A binder for this site on the DUF1667 domain-containing protein has to cover a chemically mixed surface. Strands, loops and a helix present leucine, valine and proline side chains alongside serines, threonines and several arginines. Burying the nonpolar groups is generally favorable, but polar groups covered with them give up their water, and the binder must either compensate them or leave them exposed.

The target sequence is: MKKTHNYTCINCPLSCSLELTEEDGEVLEVRGADCKVGQKYAVEEFRNPRRTVSTTVRVQGGVLPLLPVVSAAPIPKALVREAVRTLAAVTVEAPVADGQVIYPDILGTGVDIIASRRLEAGVSG

The starting design, a three-helix minibinder of 63 residues, is: MSKELEKVAKELAELMKELIEVMNKDPEKKKEVKEKIDKAFDKFVKLGGGEPEAFQEIMIEMD

Backbone model:
């Protein structure tokens, strides 16, 4: 069964939209790439699947004891469990701004973990 | 861990993934997704997810 995956190339200012077609894990075709860099990017993304990390971190002094966080870009799927475990040990102090960087450069990926919502302080108001 | 709590945690994960996908390309969809996240997170906390480890353990088990 053929499946199509869409990627945006990040390696040049053209930001090409890439369409990768595969069947049972075998890359059949990459469309939209005008250069070998874009084609290689799509193949590498498919072979090293990436996933957005979504989890929570602890909050000190907030109206809620947890803050939902999300990775600003997908990270390698193999690192997701370790990223979640790393974030489980993280505590932030309220207040938290929407989109605030909670953990920069998670596991050396170059991807920041950001707040998915704002969170008000509950004690000092 | 309740089945409903696990369901809400999965919904939150999908919504946060959707947020990242739309945040730079569809401002109206971004707003809709953030509102859904707020509602689902409030429900998660009310169902007993006020313990930080509860959500994190669910996410580790879901992969």
């Amino acid at each position: 069964m053929k499946k199509t995956h869409n990627y945006t190339c990040i390696n040049c200012p053209l930001s090409c939209s890439l369409e990768l077609t595969e069947e049972d894990g075998e890359v059949l075709e990459v469309r939209g790439a005008d250069c070998k860099v874009g084609q290689k990017y799509a193949v590498e993304e498919f072979r090293n699947p990436r996933r957005t990390v979504s989890t929570t971190v602890r909050v000190q002094g907030g109206v809620l004891p947890l803050l939902p966080v999300v990775s600003a870009a997908p990270i390698p799927k193999a690192l997701v469990r370790e990223a979640v475990r790393t974030l489980a040990a993280v505590t932030v102090e309220a207040p938290v701004a929407d989109g605030q960087v909670i953990y920069p450069d998670i596991l050396g990926t170059g991807v920041d973990i950001i707040a998915s919502r704002r969170l008000e302080a509950g004690v000092s108001g | 861990m309740s089945k409903e709590l696990e369901k809400v945690a999965k919904e939150l994960a999908e919504l946060m993934k959707e947020l990242i996908e739309v945040m730079n390309k569809d401002p109206e969809k971004k707003k809709e997704v953030k509102e859904k996240i707020d509602k689902a997170f409030d429900k998660f906390v009310k169902l007993g997810g006020g313990e930080p480890e509860a959500f994190q353990e669910i996410m580790i088990e879901m992969d």

All structures and changes in binding described here come from computation rather than experiment. In the starting model, binder M16, K17, L19 and I20 on helix 1 lie across target T52, S54, P68, V70, A72 and S116. On helix 2, K34 reaches target D98 and S116, and F41 rests on target L64, L66 and P68. Helix 3 sets P52, E53 and F55 along the target strand from S54 to R58, with I60 beside target R81. Each mutant is compared with the parent sequence, meaning the best design so far, and its replacements are kept only if it improves on that sequence.

The first replacement, M16F, is predicted to be deleterious. The parent's methionine extends from helix 1 to lie among target S54, P68, V70 and S116, whereas the mutant cannot be placed on the target with confidence. A rigid aromatic ring may be unable to follow a surface that a flexible methionine fits.

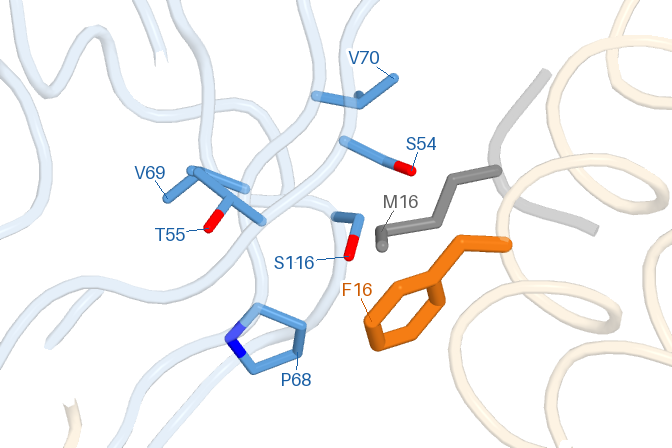
M16F is shown near target S54, P68, V70 and S116, with the old side chain in gray, the new one in orange and target residues in blue. Throughout, dashed lines are the polar contacts of just the one model drawn; a bond that most other predictions lack is treated as absent in the text.

E61D, on helix 3, is predicted to be neutral. Neither glutamate nor aspartate makes a lasting contact with the target, so shortening the side chain while keeping its charge appears to matter little.

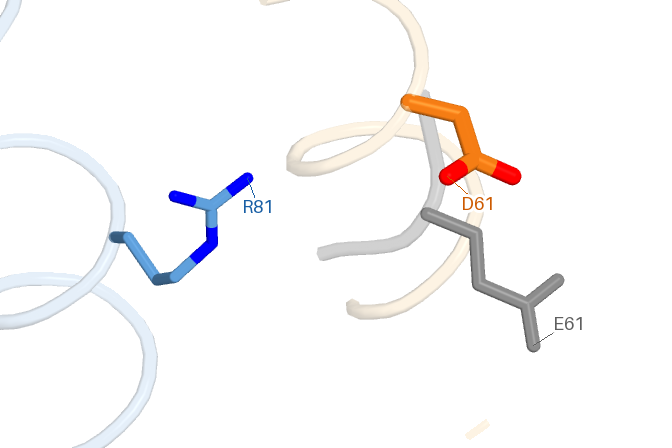
E61D is shown with target R81.

For the triple mutant M16V, F41V and E53Y, the prediction is deleterious. It shrinks two nonpolar side chains that meet target P68 and removes the carboxylate paired with target R58. No reliable pose emerges, and the loss cannot be assigned to any one replacement.

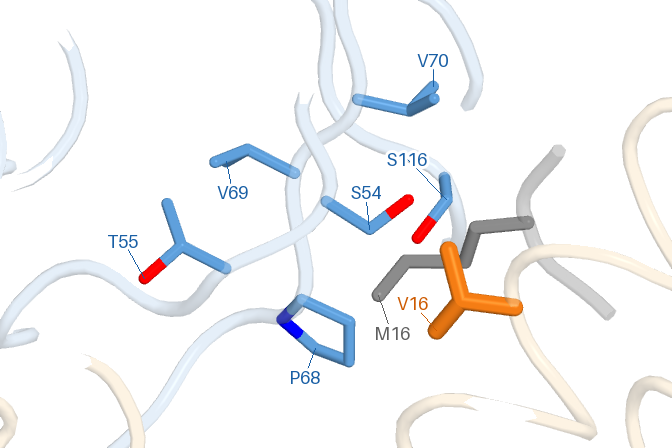
M16V is shown among target S54, P68, V70 and S116.

Combining M16R, I20F and F55I is also predicted to be deleterious. In the parent, M16 and I20 share target V70, while F55 lies along target S54, T55 and T56. The mutant's placement is uncertain. A charge at position 16 could be costly to bury, although the altered shapes at the other two positions may contribute as well.

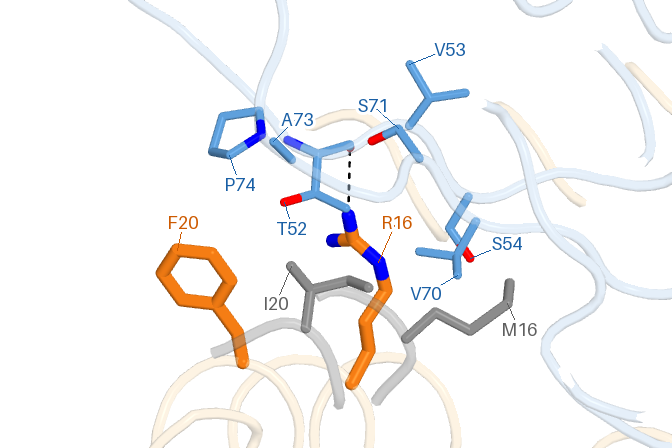
M16R and I20F are shown near target T52, S54 and V70.

I20T has a neutral predicted effect. Isoleucine on helix 1 touches target V70 and A72, and threonine keeps its branching in a smaller, more polar form. Because the mutant has no dependable pose, the contacts cannot show why the exchange is tolerated.

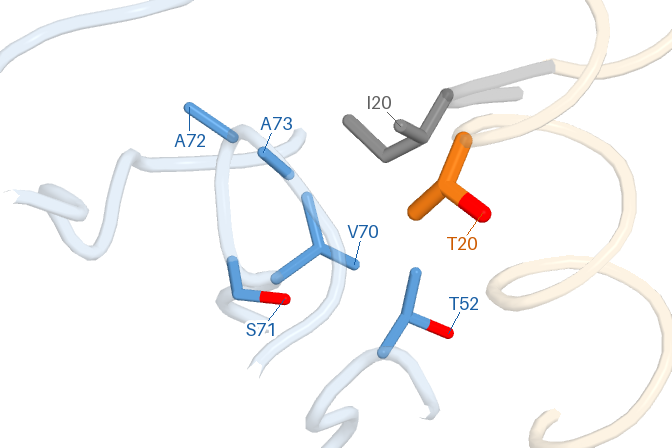
I20T is shown with target T52, V70 and A72.

On helix 2, F41L is predicted to be neutral. Leucine keeps the contacts with target L64 and P68 but gives up L66, which binder F44 now covers. Binder E51 also gains a salt bridge to target R58, while M16 leaves target V70. These gains and losses may balance, and an aromatic ring seems unnecessary at position 41. The parent sequence is retained.

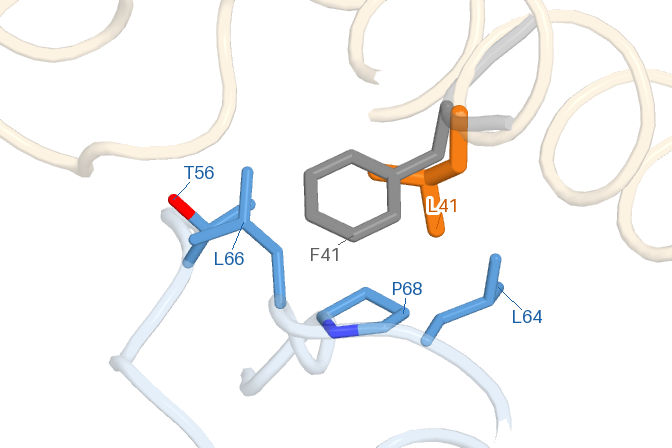
F41L is shown against target L64, L66 and P68, with the old binder laid onto the new pose.

F41M, at the same position, is predicted to be deleterious. The phenylalanine's seat on target L64, L66 and P68 gives way to an uncertain placement. Since leucine is tolerated, nonpolar character alone seems insufficient, and the slender, mobile methionine may fill this patch less well.

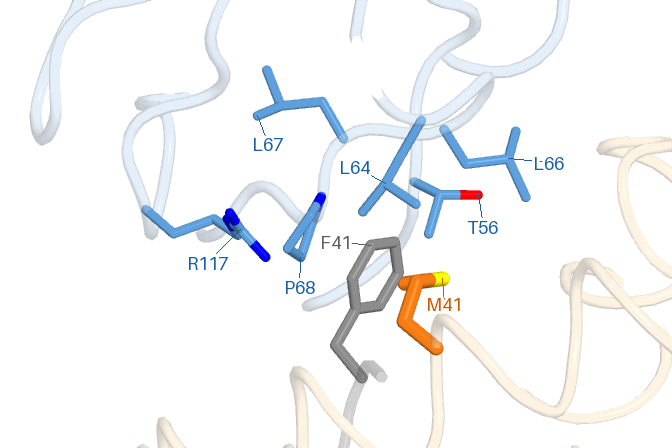
F41M is shown near target L64, L66 and P68.

Together, F41L, Q56A and I60L are predicted to be beneficial. L41 again rests on target L64 and P68, with binder F44 taking up L66. Position 56 only grazes target T55, V84 and A88, before and after. L60 keeps the backbone hydrogen bond to target R81 and adds packing against R81, V84 and R85, where the arginines offer nonpolar stems. Helix 1 also gains contacts with target S54 and T55. F41L alone is neutral, which suggests that the helix 3 replacements or the combination matter. All three enter the parent sequence.

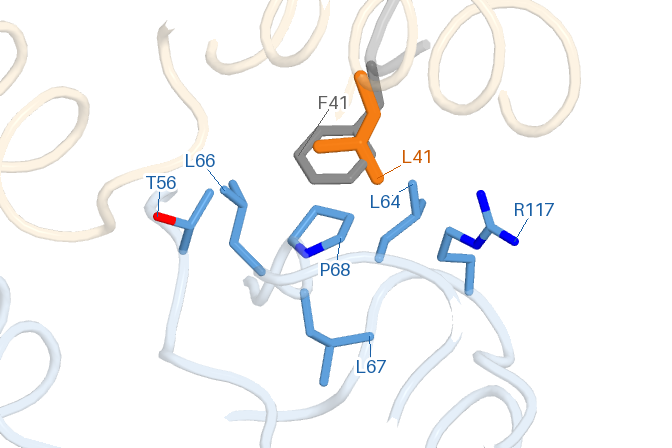
F41L is shown with target T56, L64, L66 and P68.

I20E is predicted to be strongly beneficial. Where isoleucine touches only target V70, glutamate lies along target T52, V53 and S54 and forms hydrogen bonds to both the backbone and the side chain of S54. Helix 1 adjusts around it: M16 takes over from A13 in making a backbone hydrogen bond to target S54, M23 covers target V70, and M16 and L19 leave target S116. Glutamate plausibly has the reach and the acceptor atoms to satisfy this polar stretch, which the shorter threonine may lack. E20 is carried forward.

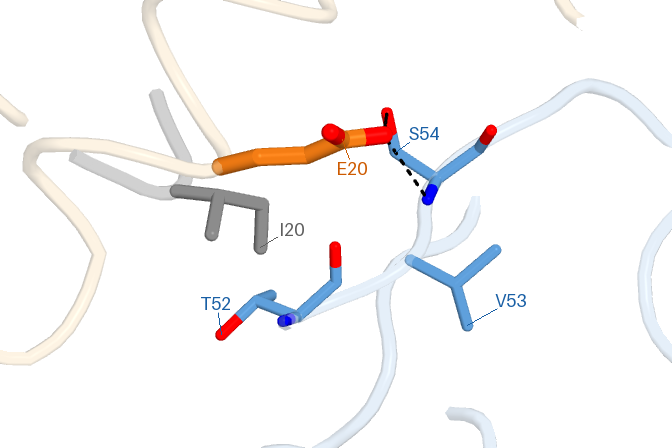
I20E is shown beside target T52, V53 and S54, with the old binder laid onto the new pose.

The prediction for E20V is strongly deleterious. Valine returns to target V70, the glutamate's hydrogen bonds to target S54 disappear, and binder M16 loses its backbone bond to the same serine. Contacts gained elsewhere, including a salt bridge from binder K34 to target D98, do not appear to compensate. This supports the inference that position 20 does best with specific polar bonding.

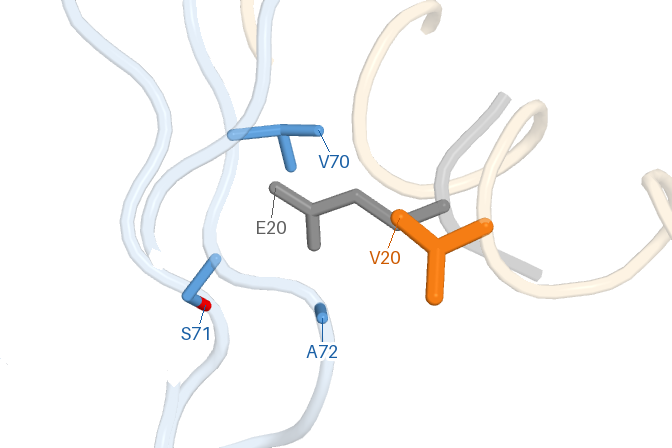
E20V is shown near target V70, S71 and A72, with the old binder laid onto the new pose.

P52I, at the start of helix 3, is predicted to be strongly deleterious. Proline nestles against target R58, L66 and A88, but isoleucine holds no steady contact, and neighboring binder E51 loses its salt bridge to R58. Proline often suits the first turn of a helix, and here its compact ring may both supply packing and set the local backbone.

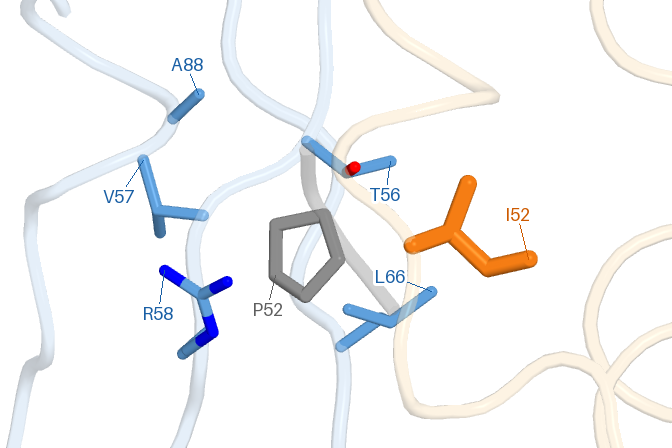
P52I is shown among target R58, L66 and A88.

The mutant carrying L41I, D42H and L60G has a strongly deleterious predicted effect and no trustworthy pose. In the parent, L41 covers target L64, L66 and P68, D42 merely brushes L64, and L60 lies on target R81, V84 and R85. Glycine removes a packing side chain and tends to weaken helices, while isoleucine branches closer to the backbone than leucine. Either could be harmful, but their effects cannot be separated from each other or from the histidine's.

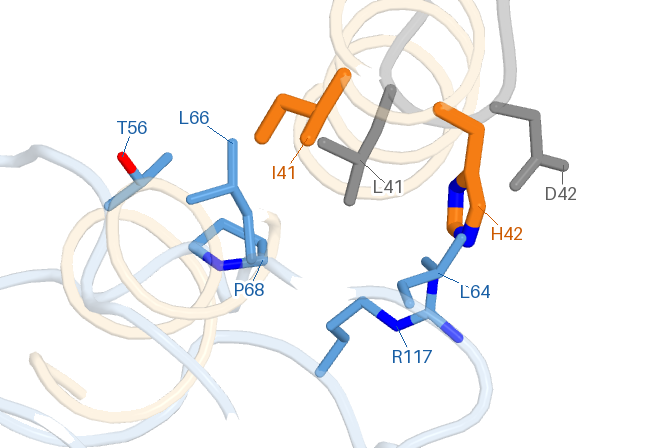
L41I and D42H are shown near target L64, L66 and P68, with the mutant laid onto the earlier design's pose.

G50N, in the loop before helix 3, is predicted to be beneficial. Glycine only skims target R58, P65 and L66, whereas asparagine settles against P65. Binder L19, I37 and F55 gain packing on target V70, P68 and T55, respectively, although some contacts are lost, among them the salt bridge from binder E51 to target R58. A side chain here may help seat the whole binder, and N50 joins the parent sequence.

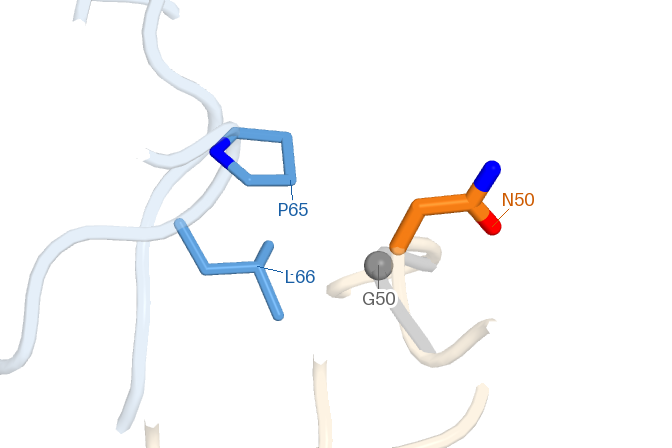
G50N is shown beside target P65 and L66.

At the binder's C-terminus, D63Q is predicted to be deleterious. Both residues make only glancing contact with target V80, so the contacts do not explain the result. Loss of a negative charge near an arginine-rich surface is one possibility.

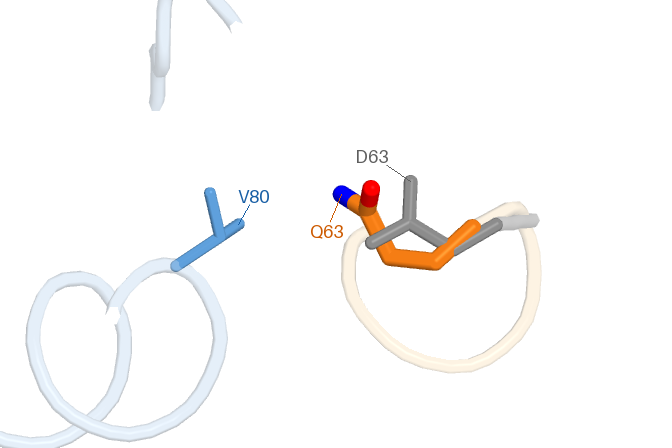
D63Q is shown with target V80.

Introducing L19E, F55Y and E57R at once is predicted to be strongly deleterious. Position 19 loses its packing on target V70, and position 57 loses its salt bridge to target R85, while tyrosine keeps the phenylalanine's contacts with target T55 and T56. Binder M16 also loses its backbone hydrogen bond to target S54. Charging a nonpolar contact and reversing a paired charge are plausible causes, though neither is tested alone.

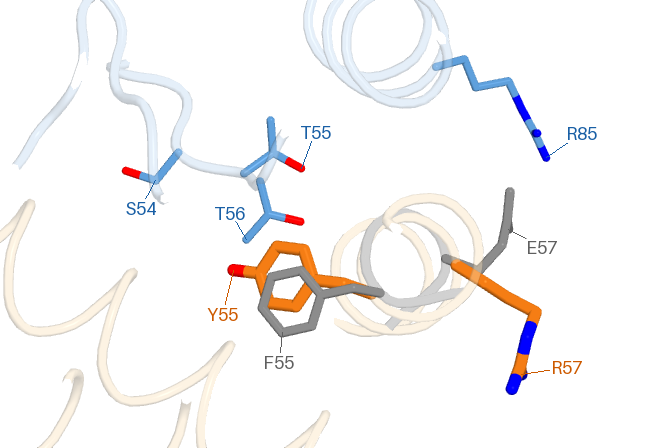
F55Y and E57R are shown with target T55, T56 and R85.

K17F is neutral in the prediction. Lysine on helix 1 has no stable partner on the target, and phenylalanine scarcely reaches target R51. Binder E20 gains a salt bridge to that arginine, but M16 and F55 lose packing on target S54 and T55, respectively. The changes may offset one another, and the parent sequence stands.

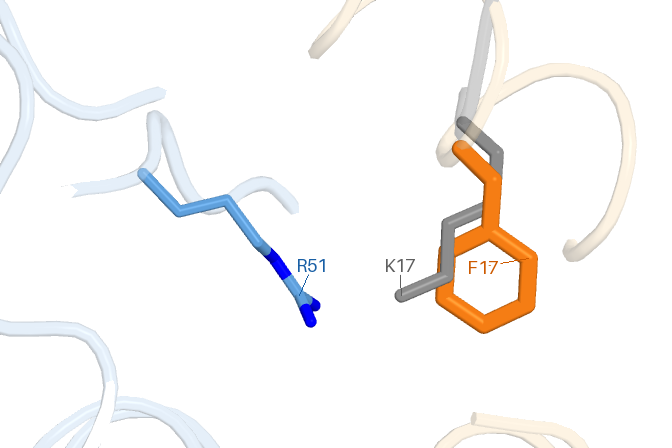
K17F is shown beside target R51.

When K17F is combined with F44Y and I58V, the mutant is predicted to be beneficial. F17 remains marginal, near target R51 and S54, Y44 covers target L66 as phenylalanine does, and position 58 makes no steady contact in either form. Binder E20 pairs with target R51, L41 regains target L66, and L60 recovers its backbone hydrogen bond to target R81, while E57 parts from target R85. As K17F alone is neutral, the gain probably involves one or both of its companions, perhaps through small shifts among the helices. All three are kept.

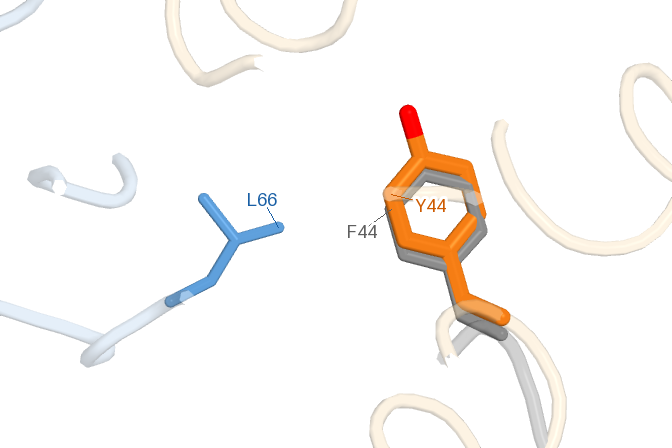
F44Y is shown against target L66.

In this new parent sequence, D63Q is predicted to be neutral. Aspartate now forms a salt bridge with target R51, which glutamine exchanges for a faint contact with target V80. Salt bridges appear from binder K34 to target D98 and from binder E57 to target R85, possibly making up the difference. The effect of this terminal replacement thus seems to depend on its background.

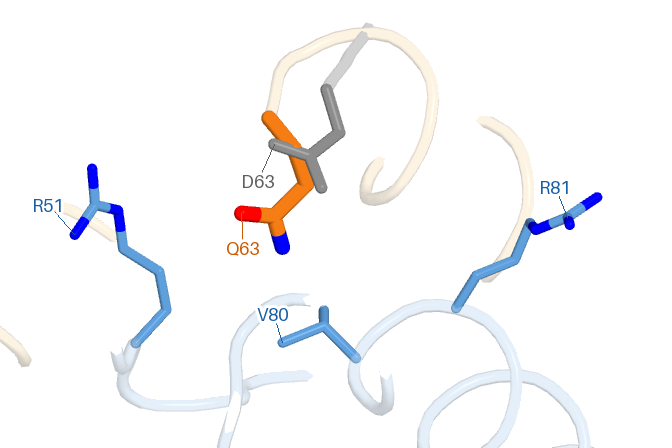
D63Q is shown near target R51, V80 and R81.

The reversion L60I is likewise predicted to be neutral. Isoleucine preserves the packing on target R81, V84 and R85 without the backbone hydrogen bond to R81, and binder E57 pairs again with R85. Either isomer appears adequate here, which cautions against crediting the earlier three-part gain to I60L alone. Leucine stays.

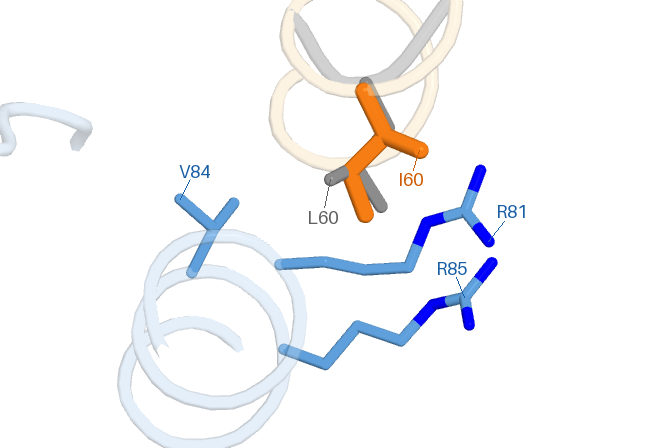
L60I is shown against target R81, V84 and R85.

The best design overall is the one obtained with K17F, F44Y and I58V, which also inherits I20E, F41L, G50N, Q56A and I60L. Its modelled interface is confident, and it is predicted to bind far better than the starting design.

Its sequence is: MSKELEKVAKELAELMFELEEVMNKDPEKKKEVKEKIDKALDKYVKLGGNEPEAFAEVMLEMD

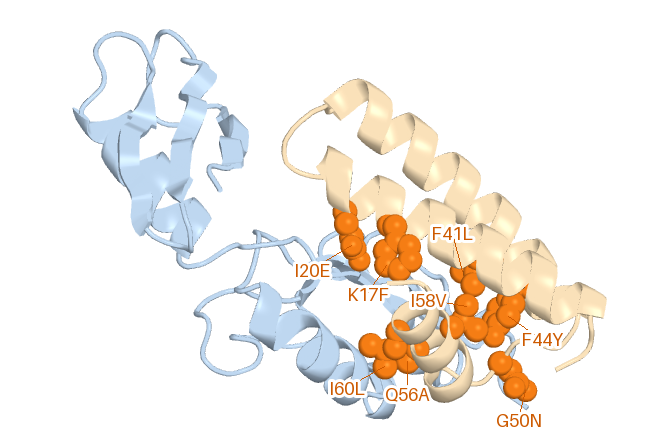
The final complex is shown with the target in pale blue, the binder in pale orange and the side chains that differ from the start as orange spheres.

The predictions favor a binder that joins a polar anchor to well-fitted nonpolar packing. The clearest preference is for glutamate at binder position 20, which hydrogen-bonds to target S54 and, in the final model, pairs with target R51. Beside it, flexible M16 fits against target S54, T55 and P68, while L19 and M23 cover target V70. The target patch from L64 to P68 suits leucine or phenylalanine at binder position 41, supported by an aromatic residue at 44, asparagine at 50 and proline at 52. Leucine or isoleucine at 60 covers the target helix. Acidic binder residues meet the surrounding arginines, D38 facing target R117 and E51 and E53 facing target R58, although these pairs are not tested individually.

The predictions disfavor a nonpolar residue in place of E20, isoleucine in place of P52, phenylalanine at 16 and methionine at 41. On the weaker evidence of combined replacements, they also argue against charge at 16 or 19, a positive residue at 57 and glycine at 60.